# Reading the interface of a minibinder for Ras suppressor protein 1

The target is Ras suppressor protein 1, a leucine-rich repeat protein. Its site spans a row of strands and neighboring loops, with a mix of polar, charged and nonpolar side chains.

Target sequence: MSKSLKKLVEESREKNQPEVDMSDRGISNMLDVNGLFSLSHITQLVLSHNKLTTVPANIAELKNLEVLNFFNNQIEELPTQISSLQKLKHLNLGMNRLNTLPRGFGSLPALEVLDLTYNNLSENSLPGNFFYLTTLRALYLSDNDFEILPPDIGKLTKLQILSLRDNDLISLPKEIGELTQLKELHIQGNRLTVLPPELGNLDLTGQKQVFKAENNPWVTPIADQFQLGVSHVFEYIRSETYKYRIFCWVYL

Starting binder, 86 residues: MKISLKSFLLILAKYLGFDESELKKMLLAGKGNITEEDIEKADSIVNYVEENKNEFSEEEKEYAEEVKKMTKKEIYEKGYKLFKEE

Computed backbone of the complex, before any changes:
């Protein structure tokens, strides 16, 4: 039995409840939820599985938000005011219709987890300060239209999870090797033919790590190593033989 | 036509190539506060899928044809609802 939206808002106000879950309610417009933006005390707002197409600038009035979940809506754009959320740690925008992020998006000072899975984003969709999000521990860009990953990815040195599954990537930048805290890298379903040797700087072959790279048109020497196992791939890309071969493939 | 969460995930793993990470993400992505109980439940279900991915009933095979026609958005909505109802 679910409570009405009015009752959820009233209960949060009266009992000072920090978490509000309005998932799966058919909400098309956040402004139709009376009193929502007066709940300045809340730290968590869940609006997943609704019918939102926009997010009003009023989101900035929820100054204490740490978790904001818009998963599975129809959002086409975000207000620039979203970057004023000083305490925001987790932002889920997966399964929306975003083709750009607002100017100044990288000014979110505490963001740890950003989920942009299944949108219409490409490298050109990222604002100039996107890679200032140096607090990120997890970045999900799966099911978008990226053809390259900007070298500035190397600035996100706290990343533990990077998912690039099912994009159109033709290469990975050498700066991927600067992500020394990375535990999971998902690059399956792209157009990758070679790996940068600098990826070999990372430890992605252990039991606590995840490296997924299937469904790419790997050159035969790399494909052969994948048949032997992920550890063989990393041994190969660290070798002087590979460094010579990739030079020939890329420059000749 | 009713389908269990376990049967649904088996279909996703077998016929649409969903890996362990994507199955867990589908179950948990719509939640704001992910508890230890939620993680344990998701892990248990995914482990079941790994152990049973070659055994399909005739009803599951028929439902798989319906799932193949679904968009990824519809798949995630279905998974969310099944996990929530558990």
């Amino acid at each position: 039995m679910s409570k009405s939206l009015k009752k959820l808002v009233e209960e949060s106000r009266e009992k000072n409840q920090p978490e509000v879950d309005m998932s799966d309610r058919g909400i098309s417009n956040m402004l139709d939820v009376n009193g929502l933006f007066s709940l300045s005390h809340i730290t968590q707002l869940v609006l997943s599985h609704n019918k939102l197409t926009t997010v009003p600038a009023n989101i900035a009035e929820l100054k204490n938000l740490e978790v904001l979940n818009f998963f599975n809506n129809q959002i086409e754009e975000l207000p620039t005011q979203i970057s004023s959320l000083q305490k925001l740690k987790h932002l889920n925008l997966g399964m929306n219709r975003l083709n750009t992020l607002p100017r100044g998006f990288g000014s979110l000072p505490a963001l740890e987890v950003l989920d942009l899975t299944y949108n219409n984003l490409s490298e050109n969709s990222l604002p100039g300060n996107f890679f200032y999000l140096t607090t990120l521990r997890a970045l999900y860009l799966s099911d978008n239209d990226f053809e390259i990953l900007p070298p500035d990815i190397g600035k996100l040195t706290k990343l533990q999870i990077l998912s690039l599954r099912d994009n159109d990537l033709i290469s990975l930048p050498k700066e991927i090797g600067e992500l020394t805290q990375l535990k999971e890298l998902h690059i399956q379903g792209n157009r990758l033919t070679v790996l940068p040797p600098e990826l070999g700087n990372l430890d992605l072959t252990g039991q606590k790590q995840v490296f997924k790279a299937e469904n790419n048109p790997w050159v035969t020497p790399i494909a052969d190593q994948f048949q032997l196992g992920v550890s063989h791939v990393f041994e190969y890309i660290r070798s002087e033989t590979y460094k010579y071969r990739i030079f020939c493939w890329v420059y000749l | 036509m009713k389908i269990s969460l376990k049967s649904f995930l088996l279909i996703l793993a077998k016929y649409l190539g969903f890996d362990e990470s994507e199955l867990k993400k589908m179950l948990l992505a719509g939640k704001g506060n992910i508890t230890e109980e939620d993680i344990e439940k998701a892990d248990s279900i995914v482990n079941y899928v790994e152990e049973n991915k070659n055994e399909f009933s005739e009803e599951e095979k028929e439902y798989a044809e319906e799932v193949k026609k679904m968009t990824k958005k519809e798949i995630y909505e279905k998974g969310y609802k099944l996990f929530k109802e558990e």

All structures here are predicted, and every outcome is computed from them rather than measured. Each step makes one or more replacements in the baseline, the best binder so far.

## 1. Position 80

Binder Y80, in helix 5, hydrogen bonds to target S23 and rests against target D24 and H49. What follows from Y to M at position 80?

The replacement is predicted to be strongly damaging. No reliable bound arrangement emerges, perhaps because methionine supplies neither the ring nor the hydroxyl.

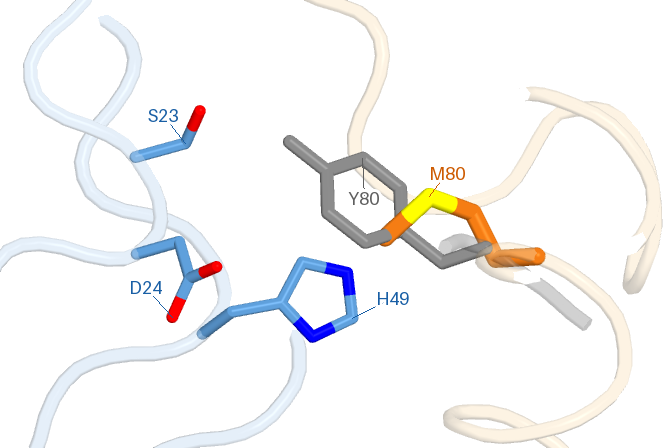
Y to M at position 80 near target S23, D24 and H49, with the old side chain gray, the new one orange and target residues blue. The close-ups each come from a single predicted structure, whose polar contacts are dashed; the discussion ignores those that don't recur across predictions.

## 2. Position 32

Binder G32 lies in a loop that grazes target Q44, V46, V67 and N69. How does G to T at position 32 fare?

It ranks lower than the baseline. The binder cannot be placed with confidence, and a branched side chain may crowd this close approach.

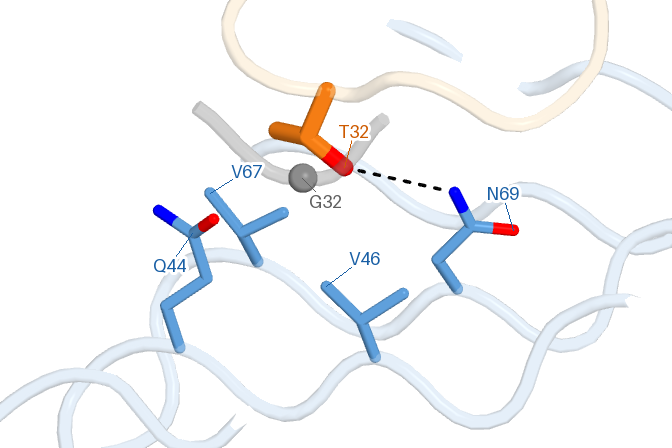
G to T at position 32, with target Q44, V46, V67 and N69.

## 3. Position 32

What about G to W at position 32, facing those same target strands?

This ranks far lower, again without a dependable model of the complex. The loop probably needs glycine's small size or its backbone freedom.

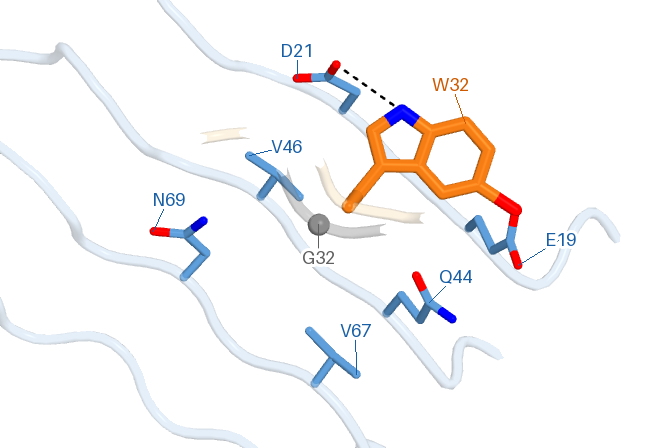
G to W at position 32, with target Q44, V46, V67 and N69.

## 4. Positions 22 and 33

Binder E22, in helix 2, forms a salt bridge with target R165, while the backbone of binder loop residue N33 hydrogen bonds to target Q44. What do E to Q at position 22 and N to H at position 33 do together?

They are predicted to be tolerated, and the baseline stays. Binder Q22 loses the salt bridge but still leans on target R165, and binder H33 keeps the backbone bond, which may explain the similar ranking.

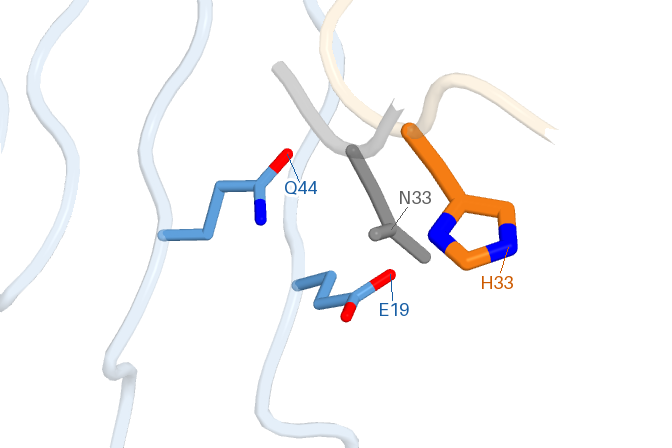
N to H at position 33, with target E19 and Q44.

## 5. Position 72

Binder K72, in helix 5, lies against target Y118 and pairs with target D143. What is the effect of K to E at position 72?

The design ranks far lower and has no trustworthy placement. The new negative charge is plausibly repelled by target D143.

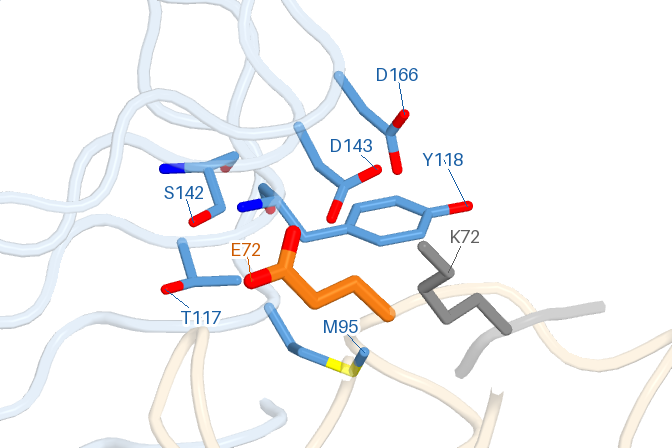
K to E at position 72, laid onto the earlier design's pose, with target Y118, D143 and D166.

## 6. Positions 17 and 25

Binder loop residue G17 brushes target R165, and binder K25, in helix 2, forms a salt bridge with target D115 and touches target T117. How do G to Y at position 17 and K to Y at position 25 fare?

The pair is predicted to be advantageous and enters the baseline. Binder Y25 hydrogen bonds to target D115 and sits against it and target F71 and T117, while binder Y17 makes no lasting contact. Position 25 seems the likelier contributor, though this step does not separate them.

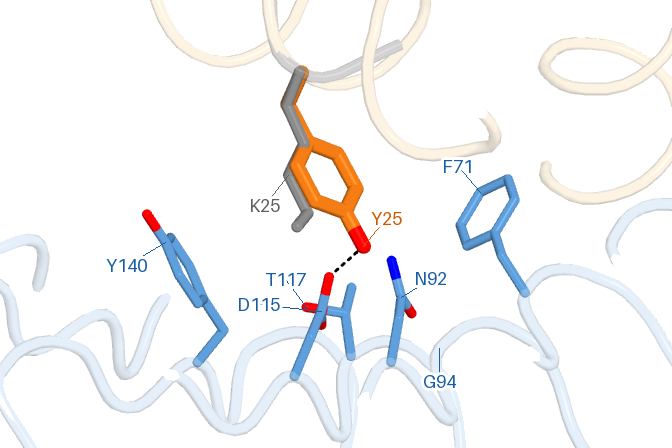
K to Y at position 25, with target F71, D115 and T117.

## 7. Positions 22 and 73

Binder E22 pairs with target R165 but lies near the like-charged target D143. Binder K73, in helix 5, hydrogen bonds to target N72 and touches target M95. What comes of E to Q at position 22 with K to R at position 73?

The ranking is about level, so neither is kept. Binder R73 adds bonds to the backbone of target N73 and M95 but approaches the positive target R97, and binder Q22 sheds both an attraction and a repulsion. Gains and losses may cancel.

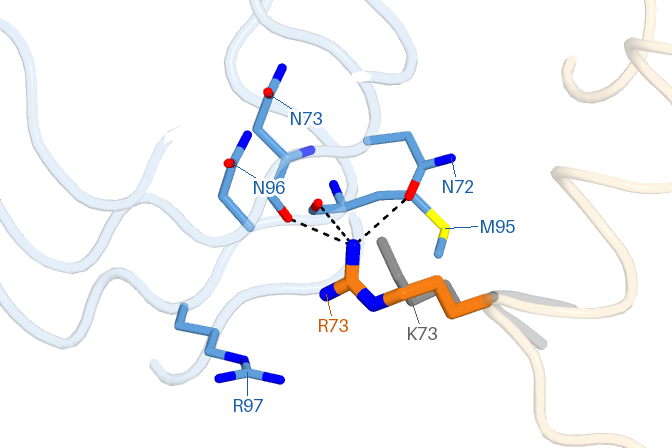
K to R at position 73, with target N72, N73, M95 and R97.

## 8. Positions 77 and 80

In helix 5, binder E77 and Y80 hydrogen bond to target N72 and S23, respectively. What happens with E to V at position 77 and Y to L at position 80?

Together they are predicted to be damaging. Both bonds disappear, as does one from the backbone of binder A29 to target N69, though binder L80 still meets target H49. This patch appears to prefer polar partners.

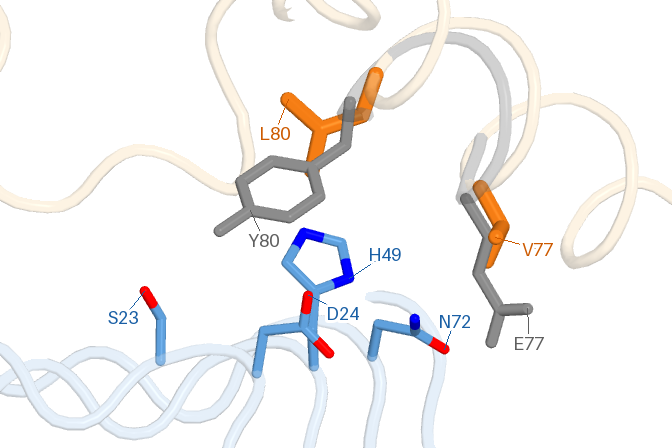
E to V at position 77 and Y to L at position 80, with target S23, D24, H49 and N72.

## 9. Positions 21 and 22

In helix 2, binder S21 skims target H186, and binder E22 still pairs with target R165. Where do S to D at position 21 and E to Q at position 22 leave the design?

It ranks higher and becomes the baseline. Binder D21 forms a salt bridge with target K212, and binder D19 now pairs with target R165, against which binder Q22 still rests. Binder K72 loses its bridge to target D143. Better placement of negative charge is a plausible reason for the gain, but neither replacement is tested alone.

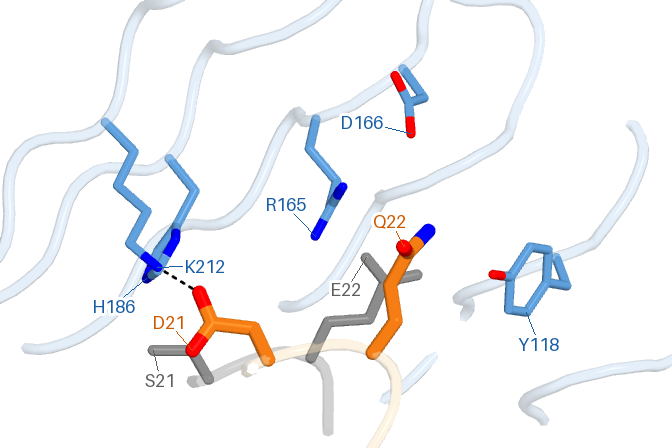
S to D at position 21 and E to Q at position 22, with target R165, H186 and K212.

## 10. Positions 32 and 81

Binder G32 lightly touches target Q44, V46 and V67, and binder K81, in helix 5, pairs with target D24. What results from G to L at position 32 with K to S at position 81?

The combination is predicted to be strongly damaging. Binder L32 presses on target E19, Q44 and V46, but binder K31 loses its backbone bond to target N69, and binder S81 has no stable partner. Leucine may displace the loop, and the loss of lysine may add to the cost.

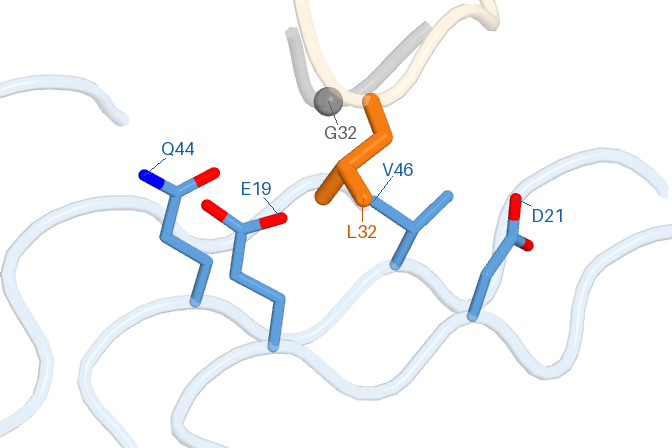
G to L at position 32, with target E19, Q44 and V46.

## 11. Positions 21 and 32

With binder D21 paired to target K212 and binder G32 skirting the target strands, how do D to Q at position 21 and G to F at position 32 compare with the baseline?

They rank far lower. Binder Q21 trades the salt bridge for a hydrogen bond to target H186. Binder F32 contacts target E19, V20, D21 and V46, yet binder K31 again loses its backbone bond. The added packing apparently cannot repay the lost polar contacts.

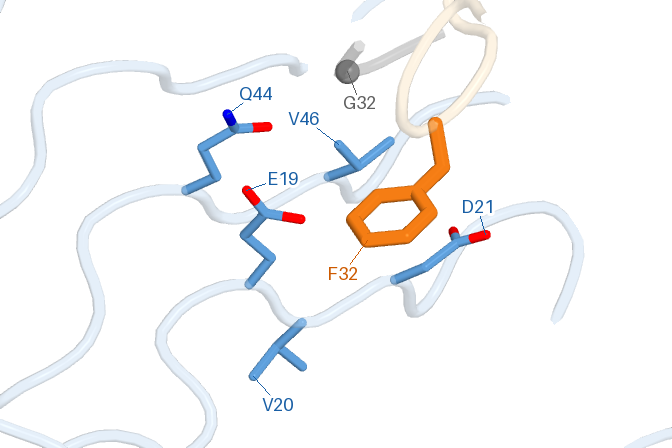
G to F at position 32, with target E19, V20, D21 and V46.

## 12. Position 22

Binder Q22 lies against target R165. What does Q to L at position 22 do?

It is predicted to be severely damaging. Leucine hardly reaches target R165, which also loses its salt bridge with binder D19. Glutamine's longer, polar side chain may help position that arginine.

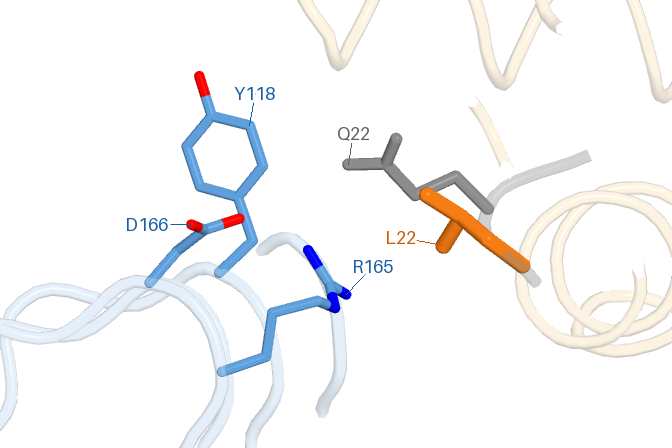
Q to L at position 22, with target Y118, R165 and D166.

## 13. Position 25

Binder Y25 nestles among target F71, D115, T117 and Y118, hydrogen bonding to the aspartate. What follows from Y to F at position 25?

The design ranks far lower. Of those partners, phenylalanine keeps only target F71, and binder D19 and K73 also lose polar contacts. Only a hydroxyl is removed, so its bond probably holds the ring in place.

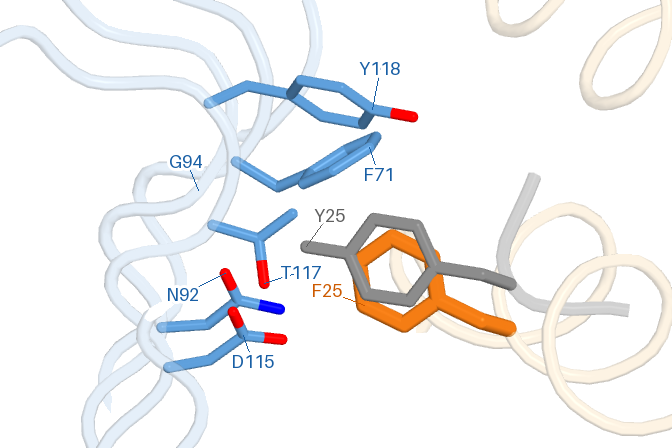
Y to F at position 25, with target F71, D115, T117 and Y118.

## 14. Position 57

Binder S57 sits in a loop with no persistent target contact. How does S to V at position 57 fare?

It is predicted to be advantageous and joins the baseline. Valine has no regular target partner either, so the contacts do not explain the gain.

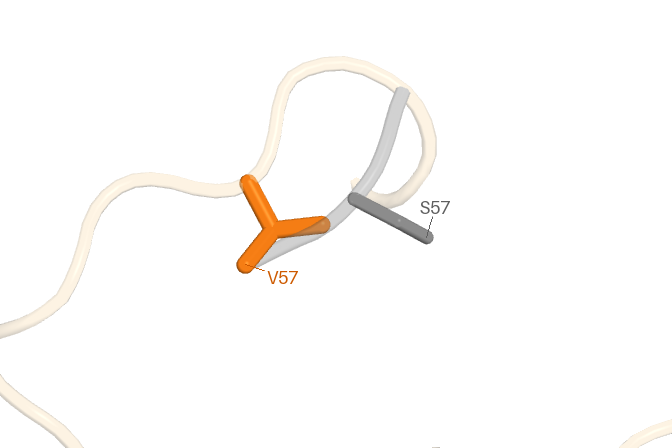
S to V at position 57, with no target residue close enough to draw.

## 15. Positions 22 and 73

Binder Q22 rests on target R165, while binder K73 hydrogen bonds to target N50 and N72 and touches target Q74. What is the outcome of Q to N at position 22 with K to R at position 73?

The pair ranks far lower. Binder N22 only grazes target R165 and D166, and binder D19 loses its salt bridge. Binder R73 bonds to target N72, N73, M95 and N96 but nears target R97. Since arginine is tolerated within the pair in step 7, the shorter side chain at position 22 is the likelier cause.

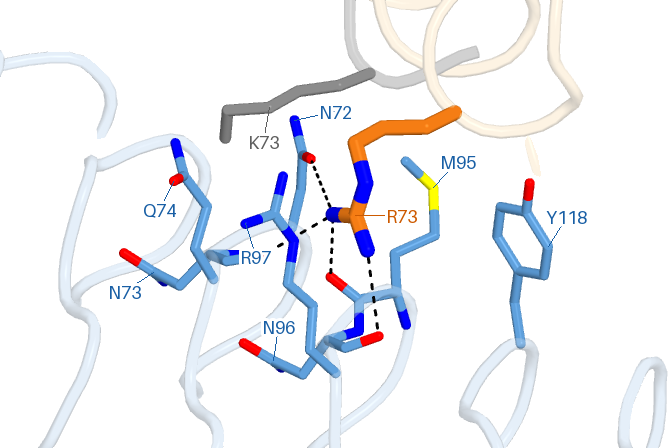
K to R at position 73, with target N72, N73, M95, N96 and R97.

## What this target wants

The best design comes from step 14 and ranks far higher than the start, with a confidently predicted interface. It carries Y17, D21, Q22, Y25 and V57.

Final sequence: MKISLKSFLLILAKYLYFDEDQLKYMLLAGKGNITEEDIEKADSIVNYVEENKNEFVEEEKEYAEEVKKMTKKEIYEKGYKLFKEE

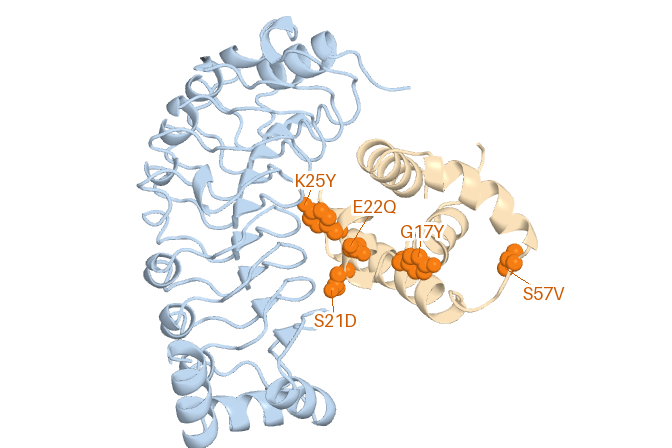
The whole final complex, with the target pale blue, the binder pale orange and the side chains that differ from the start as orange spheres.

In and around binder helix 2, the predictions favor tyrosine at position 25, with its hydroxyl on target D115, and aspartates at positions 19 and 21, facing target R165 and K212. They favor glutamine at position 22, where glutamate is also workable. They disfavor phenylalanine at 25, and leucine and probably asparagine at 22.

In the following loop, they favor glycine at position 32, beside the backbone bonds from binder residues 29 to 31 to target S48, N69 and N92. Every design with a larger residue there ranks lower, even when it adds packing.

In helix 5, they favor lysine over glutamate at position 72, a hydrogen bond donor at 73 for target N72, and tyrosine over aliphatic side chains at 80. Binder Y76 contacts target F71, M95 and Y118, though it is never varied. Away from the interface, the predictions favor valine over serine at position 57.